# Recognition of an actinomycete adenosyltransferase by a nanobody

The target was cob(I)yrinic acid a,c-diamide adenosyltransferase from Actinomycetes, possibly a single domain of it. All structures and outcomes here came from comparing computed models, not from measurement.

Target sequence: MTTGRRRRQPTDGIVMLFVGDGWGKSAASFGYAMRSAGRGWATLVVQFLKGEPWNAAEAASARRLGVEWAVFTPATSWGAAQPQALGAMAWERSRVAIESGEYGLVILDELTHAVHAGWVDEREVVETLERRAASTSVIVTGRTASGPLVSAADTVTRFSAEKHREKRGILQ

Starting nanobody: QVQLQESGGGLVQAGGSLRLSCAASGNKLSLIPLGWYRQAPGKEREFVAAISTRGITLYADSVKGRFTISRDNAKNTVYLQMNSLKPEDTAVYYCASENKEYWGQGTQVTVSS

Backbone model:
Amino acid sequence: MTTGRRRRQPTDGIVMLFVGDGWGKSAASFGYAMRSAGRGWATLVVQFLKGEPWNAAEAASARRLGVEWAVFTPATSWGAAQPQALGAMAWERSRVAIESGEYGLVILDELTHAVHAGWVDEREVVETLERRAASTSVIVTGRTASGPLVSAADTVTRFSAEKHREKRGILQ
Amino acid sequence: QVQLQESGGGLVQAGGSLRLSCAASGNKLSLIPLGWYRQAPGKEREFVAAISTRGITLYADSVKGRFTISRDNAKNTVYLQMNSLKPEDTAVYYCASENKEYWGQGTQVTVSS
Repeated sequence: MTTGRRRRQPTDGIVMLFVGDGWGKSAASFGYAMRSAGRGWATLVVQFLKGEPWNAAEAASARRLGVEWAVFTPATSWGAAQPQALGAMAWERSRVAIESGEYGLVILDELTHAVHAGWVDEREVVETLERRAASTSVIVTGRTASGPLVSAADTVTRFSAEKHREKRGILQ
Repeated sequence: QVQLQESGGGLVQAGGSLRLSCAASGNKLSLIPLGWYRQAPGKEREFVAAISTRGITLYADSVKGRFTISRDNAKNTVYLQMNSLKPEDTAVYYCASENKEYWGQGTQVTVSS
């Protein structure tokens, strides 16, 4: 590095939206996290989930790759805590990261579910994407997205179920 | 890397108060929510409270109304004010990051009846 910087300077960032009822959106997102980590970019995944079911295998791999993985889960021994507060904390973590310039890639896994549940204001999401640090790419995933969110994205990929069976093997 | 160090534990009478501190150091501290967990002897570690960098708070039902979490970003320190303490609050209290990747070494709180 000619300037003494540790991290490679990313190019202009992109906003990507993965939507649809088909499986694979989170796996595709993690593929980009792997690429981002391989480029030496700081990488954050924020999961908008109610529990910890997604953090076993992917979280272990994220740790090996140096990918930051943020999940706000209910307390394990006393049931669901406060899903709106958890959603708000996950969103604040996301917004600060997207605006900070500290990350080359921020992945917002299942964000559109949190919007649908009323935990996150979609107008605030769109505004944050408009204010994002220029070098930061963002991936948003979920089942559906509004017109404003689609318009804020540079790319939209729709995952459709052609044939789905019971989850087993690599799908578990 | 984030490093967390708790302080402020001790012995206190039931009904009393105690304030715990968690001093944080490392990179990206302004981006990371922090929280408190506790573990009583022979029991699993349980969530107590969490605070985001901008002050969104979350509490376990068992402590809501009695405990207050706060954060001083200038000092990189998170506090847990514990009021109306009960013997069942006796535990080692740990400061932790949002994803439980970083933990302090813990501070003992003992509430006598």

Residues are numbered sequentially along each chain, not by an antibody scheme. The nanobody initially lay against a target helix spanning A85 to V96. From CDR2, I56 and L58 packed on its nonpolar face, while S52 and R54 hydrogen-bonded to target E92. CDR1 reached target E68, F72, V96 and Y103, and E98 of CDR3 formed a salt bridge with target R93.

Each candidate was built on and compared with the best design so far, called the parent sequence.

## 1. K28R and L58Q

Binder K28 paired with target E68 and packed on Y103, while binder L58 lay on target Q82 and L86. The predicted effect was strongly unfavorable for binding. No reliable pose emerged. Arginine preserved the charge, so polar glutamine beside a nonpolar surface seemed the likelier cause.

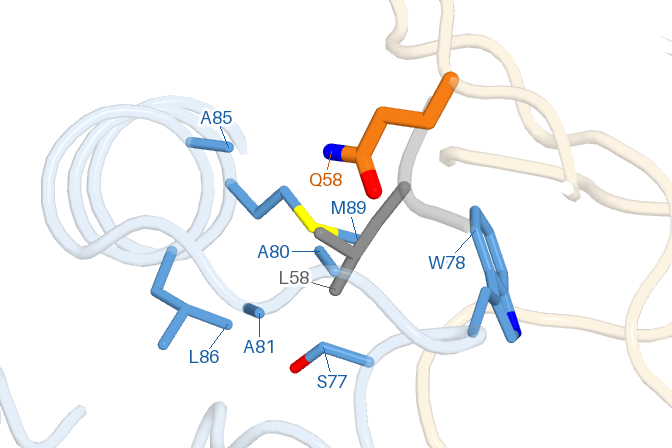
L58Q near target A85, L86 and M89, with the old side chain gray, the new one orange and target residues blue. Here and below, any dashes link polar atoms that lie close in one sampled model; the discussion ignores those that don't recur across predictions.

## 2. S30L, T53L and L58S

Binder S30 and T53 only grazed the target helix, whereas L58 packed against it. The model estimated that these substitutions greatly diminished binding, and it could not place the nanobody with confidence. Small, polar serine may have left target L86 uncovered, though either new leucine could have contributed.

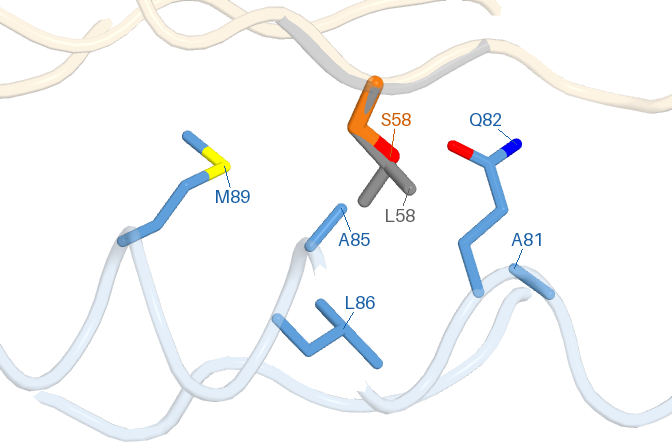
L58S overlaid on the parent's pose, near target Q82, L86 and M89.

## 3. T53S and N99R

Binder T53 brushed target E92 and V96, and binder N99 brushed target W69. With both replaced, the predicted interface became much weaker. The pose was uncertain, and such light original contacts did not explain the loss.

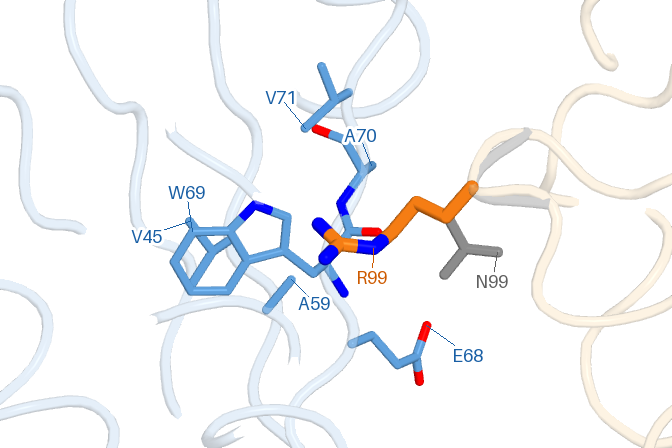
N99R overlaid on the parent's pose, near target E68, W69 and A70.

## 4. I56V and Y59D

Binder I56 rested on target A88, M89 and E92, and binder Y59 made a backbone hydrogen bond to target Q82. By the model's reckoning, the candidate was a far weaker binder than the parent sequence. It had no dependable pose. Valine shortened one side chain and aspartate added a charge, but neither effect was isolated.

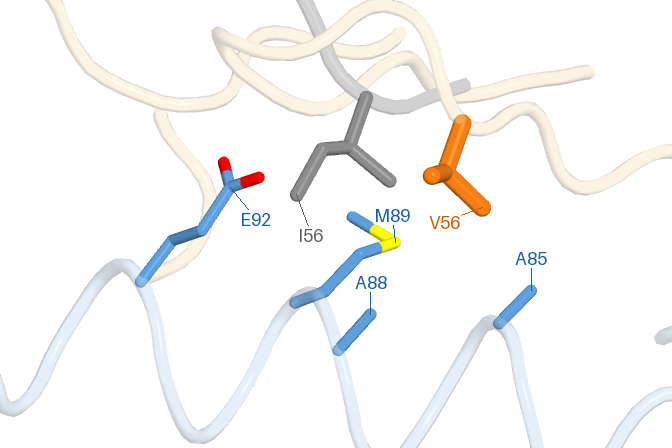
I56V near target A85, A88, M89 and E92.

## 5. I56T and N99E

Binder I56 covered the helix around target M89, while N99 lay at the rim by target W69. The complex was predicted to bind less tightly, and its geometry was unsettled. Threonine's hydroxyl may have suited the nonpolar patch poorly, or glutamate may have been repelled by target E68.

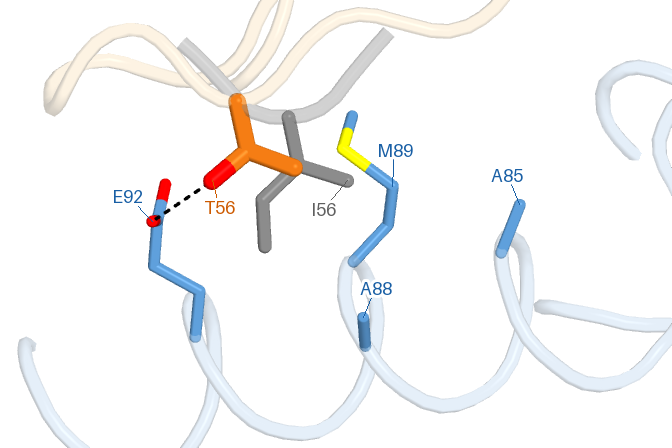
I56T near target A88, M89 and E92.

## 6. N99D and E101K

In CDR3, N99 and E101 made only glancing contact with target W69 and R63, respectively. In a word, the prediction was worse. No trustworthy pose resulted, but both new charges plausibly approached like ones: aspartate near target E68 and lysine near target R63.

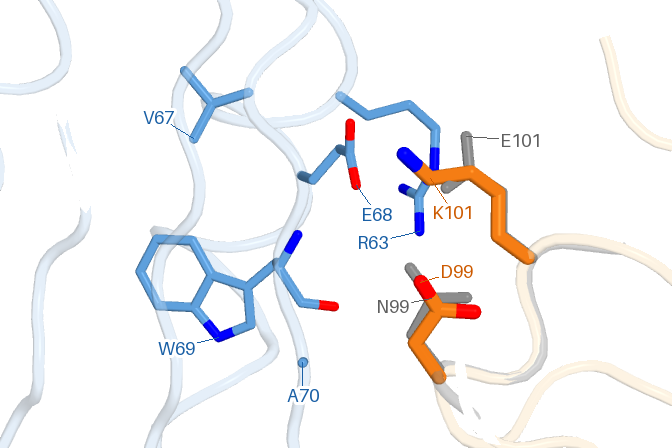
N99D and E101K overlaid on the parent's pose, near target R63, E68 and W69.

## 7. K28P and Y59L

Binder K28 supplied the salt bridge to target E68, and binder Y59 the backbone bond to target Q82. The computed effect was highly unfavorable for binding, with no convincing placement. Proline restricts the backbone and may have distorted CDR1, although its share of the loss was unknown.

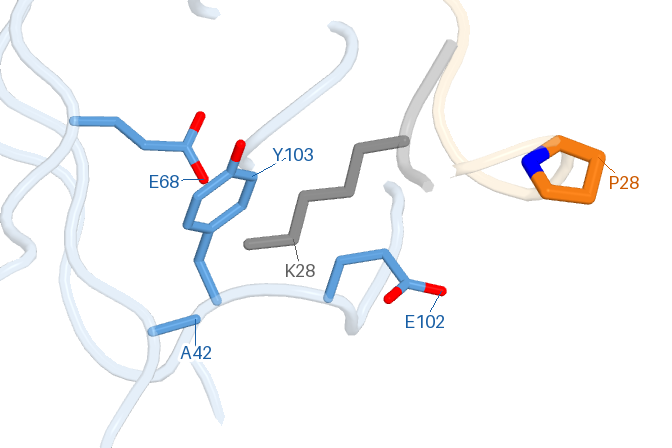
K28P near target E68, E102 and Y103.

## 8. S30R, P33V and L58I

Binder S30 skimmed target V96, P33 packed on target F72 and R93, and L58 on target Q82 and L86. The model estimated that the substitutions boosted binding, and this candidate became the parent sequence.

R30 formed a salt bridge with target E102, and V33 packed on target F72, W78 and M89. I58 kept leucine's partners and added target A85 and M89. Fuller nonpolar packing and the new charge pair could both have helped.

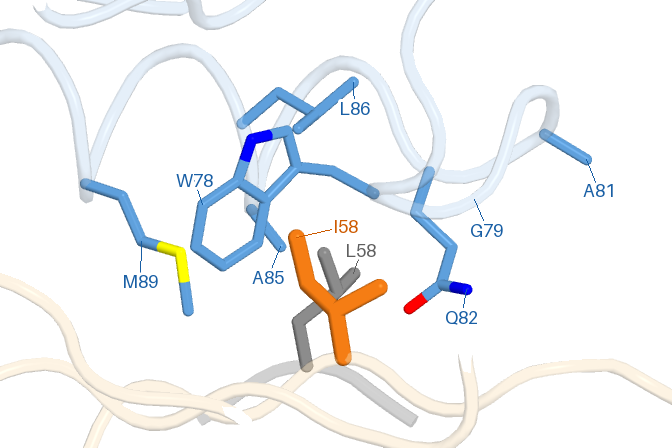
L58I near target Q82, A85, L86 and M89.

## 9. N99R and K100D

Binder N99 and K100 lightly touched target W69 and S77, respectively. Under these substitutions, the modelled interface became weaker. R99 hydrogen-bonded to the backbone of target V67 and packed on E68 and W69, while D100 found no stable partner. The added contacts left the decline unexplained.

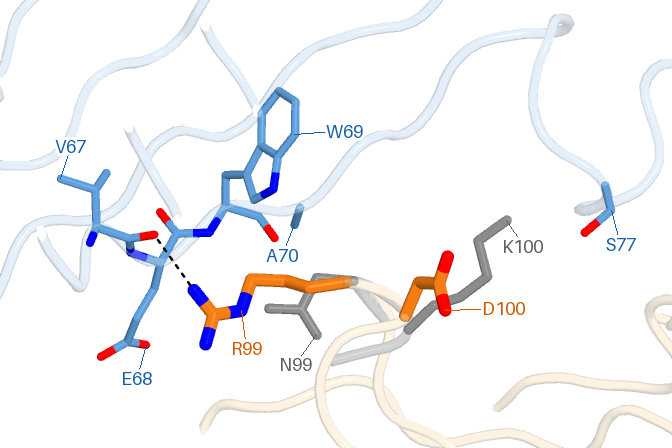
N99R and K100D near target V67, E68, W69 and S77.

## 10. I58L and E98T

Binder I58 covered target Q82, A85, L86 and M89. Binder E98 packed on target W78 and paired with R93. The model judged this a far weaker binder than the parent sequence and gave no reliable pose. Since leucine had served at position 58 originally, losing the charge opposite target R93 was the likelier cause.

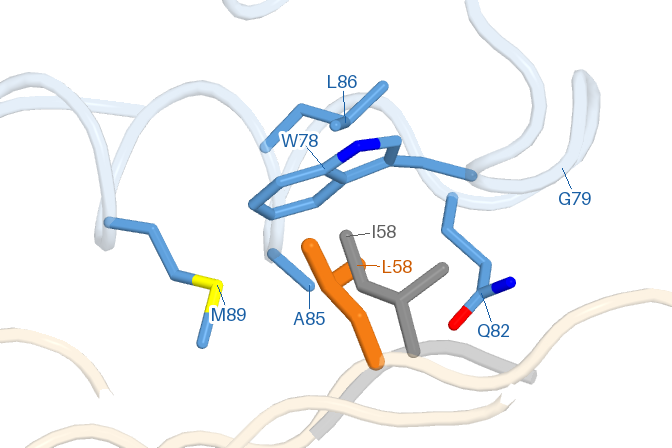
I58L near target Q82, A85, L86 and M89.

## 11. L31E, T53L and I58V

Binder L31 packed on target V96, E102 and Y103. In this parent, T53 hydrogen-bonded to target E92, and I58 lay on the helix. The complex was predicted to bind less tightly.

E31 gained a salt bridge to target R93 and a hydrogen bond to Y103, but approached the like charge of target E68. L53 lost the bond to E92, and binder R30 lost its salt bridge. V58 kept isoleucine's partners, suggesting that the cost arose at the other two positions.

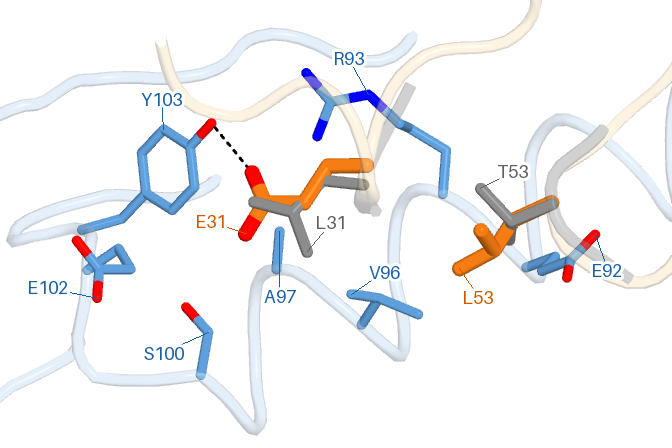
L31E and T53L near target E92, R93, V96 and Y103.

## 12. S52I and R54M

Binder S52 and R54 both hydrogen-bonded to target E92, with R54 also near the positive target R95. The predicted verdict was worse. I52 and M54 packed on E92 without those bonds, probably leaving its carboxylate poorly satisfied. CDR1 also shifted, with R30 replacing K28 as the partner of target E68.

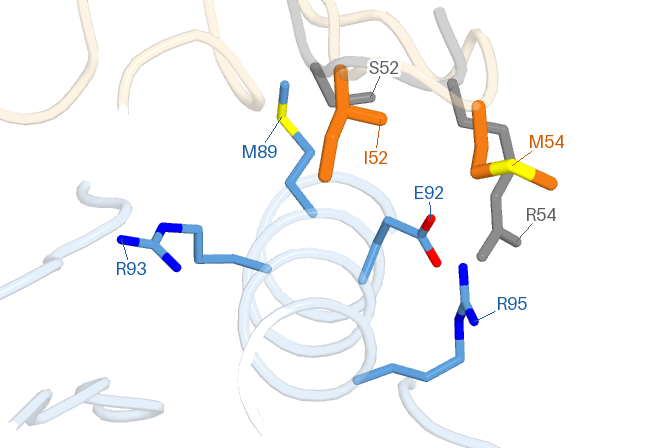
S52I and R54M near target M89, E92 and R95.

## 13. S52N and Y59D

Binder S52 bonded to target E92, and Y59 to target Q82. The predicted effect was roughly neutral for binding, and the parent sequence was retained.

N52 traded the hydrogen bond for packing on target M89. D59 kept the bond to Q82, as a backbone contact can when the side chain changes. Binder K28 and R30 lost their salt bridges, perhaps offset by L29 settling on target S100 and E102.

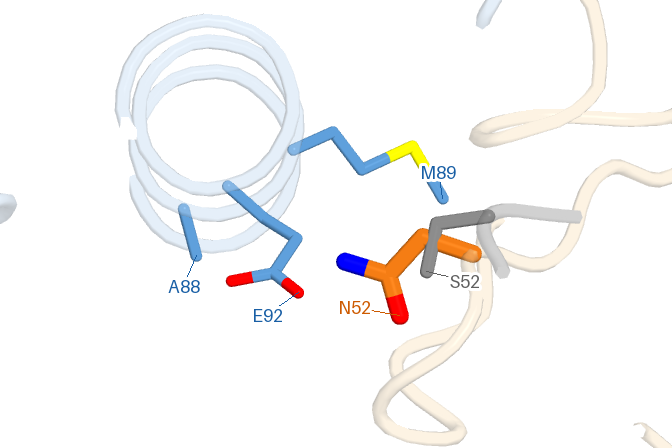
S52N near target A88, M89 and E92.

## 14. K28I and T53V

Binder K28 engaged target E68 and Y103, and binder T53 hydrogen-bonded to target E92. The model estimated improved binding, making this the new parent sequence.

I28 made no lasting contact, while V53 bonded to E92 through its backbone. Binder L29 now packed on target S100 and E102, R30 moved from target E102 to E68, and L31 lost its hold on target R93 and V96. CDR1 may have seated better, but the contacts did not clearly explain the gain.

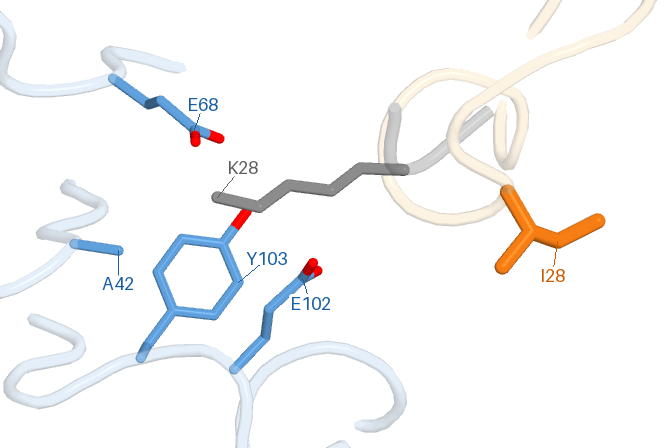
K28I near target E68, E102 and Y103.

## 15. N27F and E98K

Binder N27 had no steady partner, whereas E98 packed on target F72 and paired with R93. With these substitutions, the predicted interface became far weaker, and the pose was unresolved. Lysine would face R93 with a like charge, consistent with candidate 10 in suggesting that position 98 needed its acid.

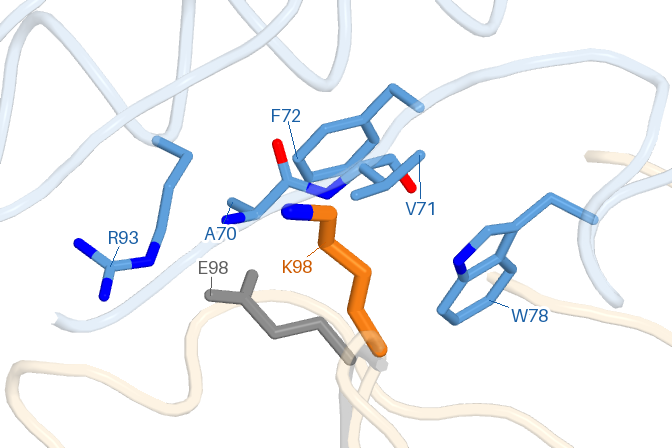
E98K overlaid on the parent's pose, near target F72, W78 and R93.

## 16. S52L and Y59M

Binder S52 sat against target E92, and Y59 had bonded to target Q82 in earlier models. By the model's reckoning, this was a much weaker binder, with no credible pose. Like isoleucine before it, leucine may have been too nonpolar beside E92, where asparagine had been tolerated. Y59M could also have contributed.

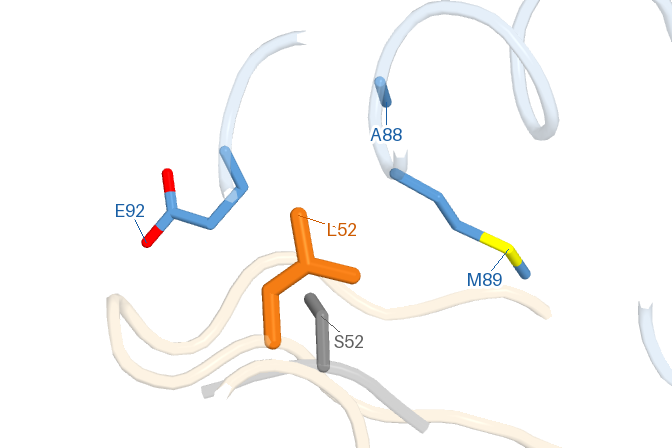
S52L near target A88, M89 and E92.

## 17. A50F and S97I

Binder A50 just reached target M89, and binder S97 had no consistent target contact. The complex was predicted to bind far less tightly. F50 packed on M89, while I97 remained unengaged. These contacts did not explain the drop, though a rigid ring or a bulkier residue 97 may have strained the fit.

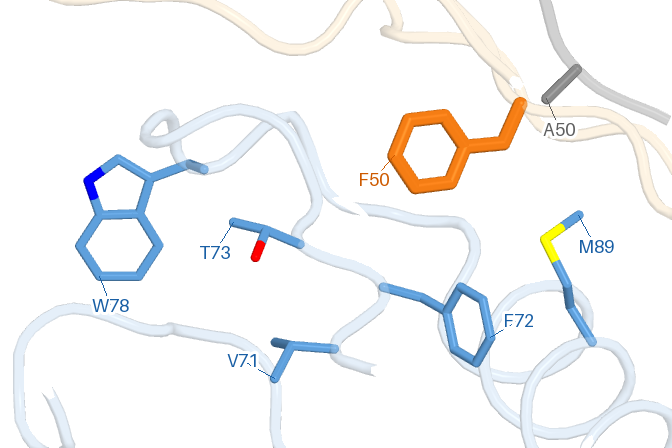
A50F near target F72, W78 and M89.

## 18. A50M and I56V

Binder A50 grazed target M89, and binder I56 packed on target A85, A88 and M89. In a word, the prediction was better, and both substitutions were kept.

M50 packed on target F72, P74 and M89. V56 retained target A85 and M89, while binder V53 lost its bond to target E92. Flexible methionine probably filled space that alanine had left empty. Valine had also appeared in candidate 4, so its effect may have depended on the accompanying changes.

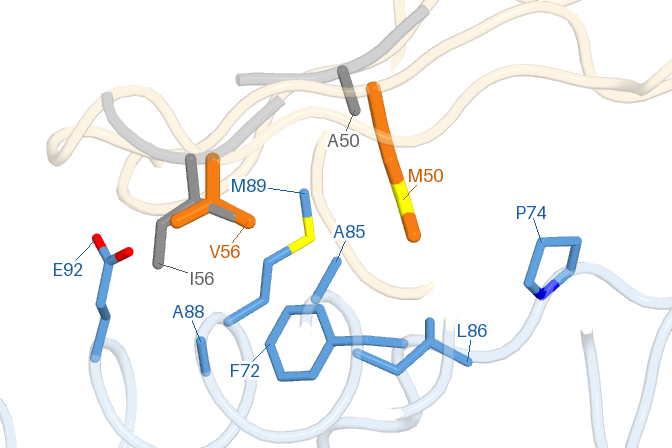
I56V and A50M near target F72, P74, A85 and M89.

## The final design and the target's preferences

Candidate 18 was the best overall, with a confidently modelled interface and predicted binding far better than at the start. It carried K28I, S30R, P33V, A50M, T53V, I56V and L58I.

Final nanobody: QVQLQESGGGLVQAGGSLRLSCAASGNILRLIVLGWYRQAPGKEREFVAMISVRGVTIYADSVKGRFTISRDNAKNTVYLQMNSLKPEDTAVYYCASENKEYWGQGTQVTVSS

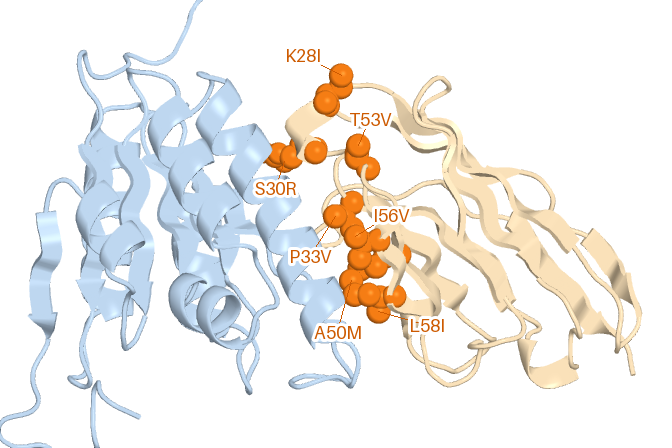
The final complex, with the target pale blue, the binder pale orange and side chains that differ from the start as orange spheres.

Substitutions always came in groups, so individual roles remained inferences. The predictions favored aliphatic side chains around target M89: binder V33 and M50 toward target F72, and V56 and I58 toward target A85. In CDR1, L29 and I32 covered target V96.

Around this core, they favored complementary polar groups. Binder E98 paired with target R93, R30 with target E68, and R54 with target E124. S52 and R54 hydrogen-bonded to target E92, and N99 to the backbone of target W69 and V71.

The predictions argued against polar residues at binder positions 56 and 58, bulky nonpolar ones at 52, a charge at 99, proline at 28, phenylalanine at 50 and, most clearly, removing or reversing the negative charge at 98.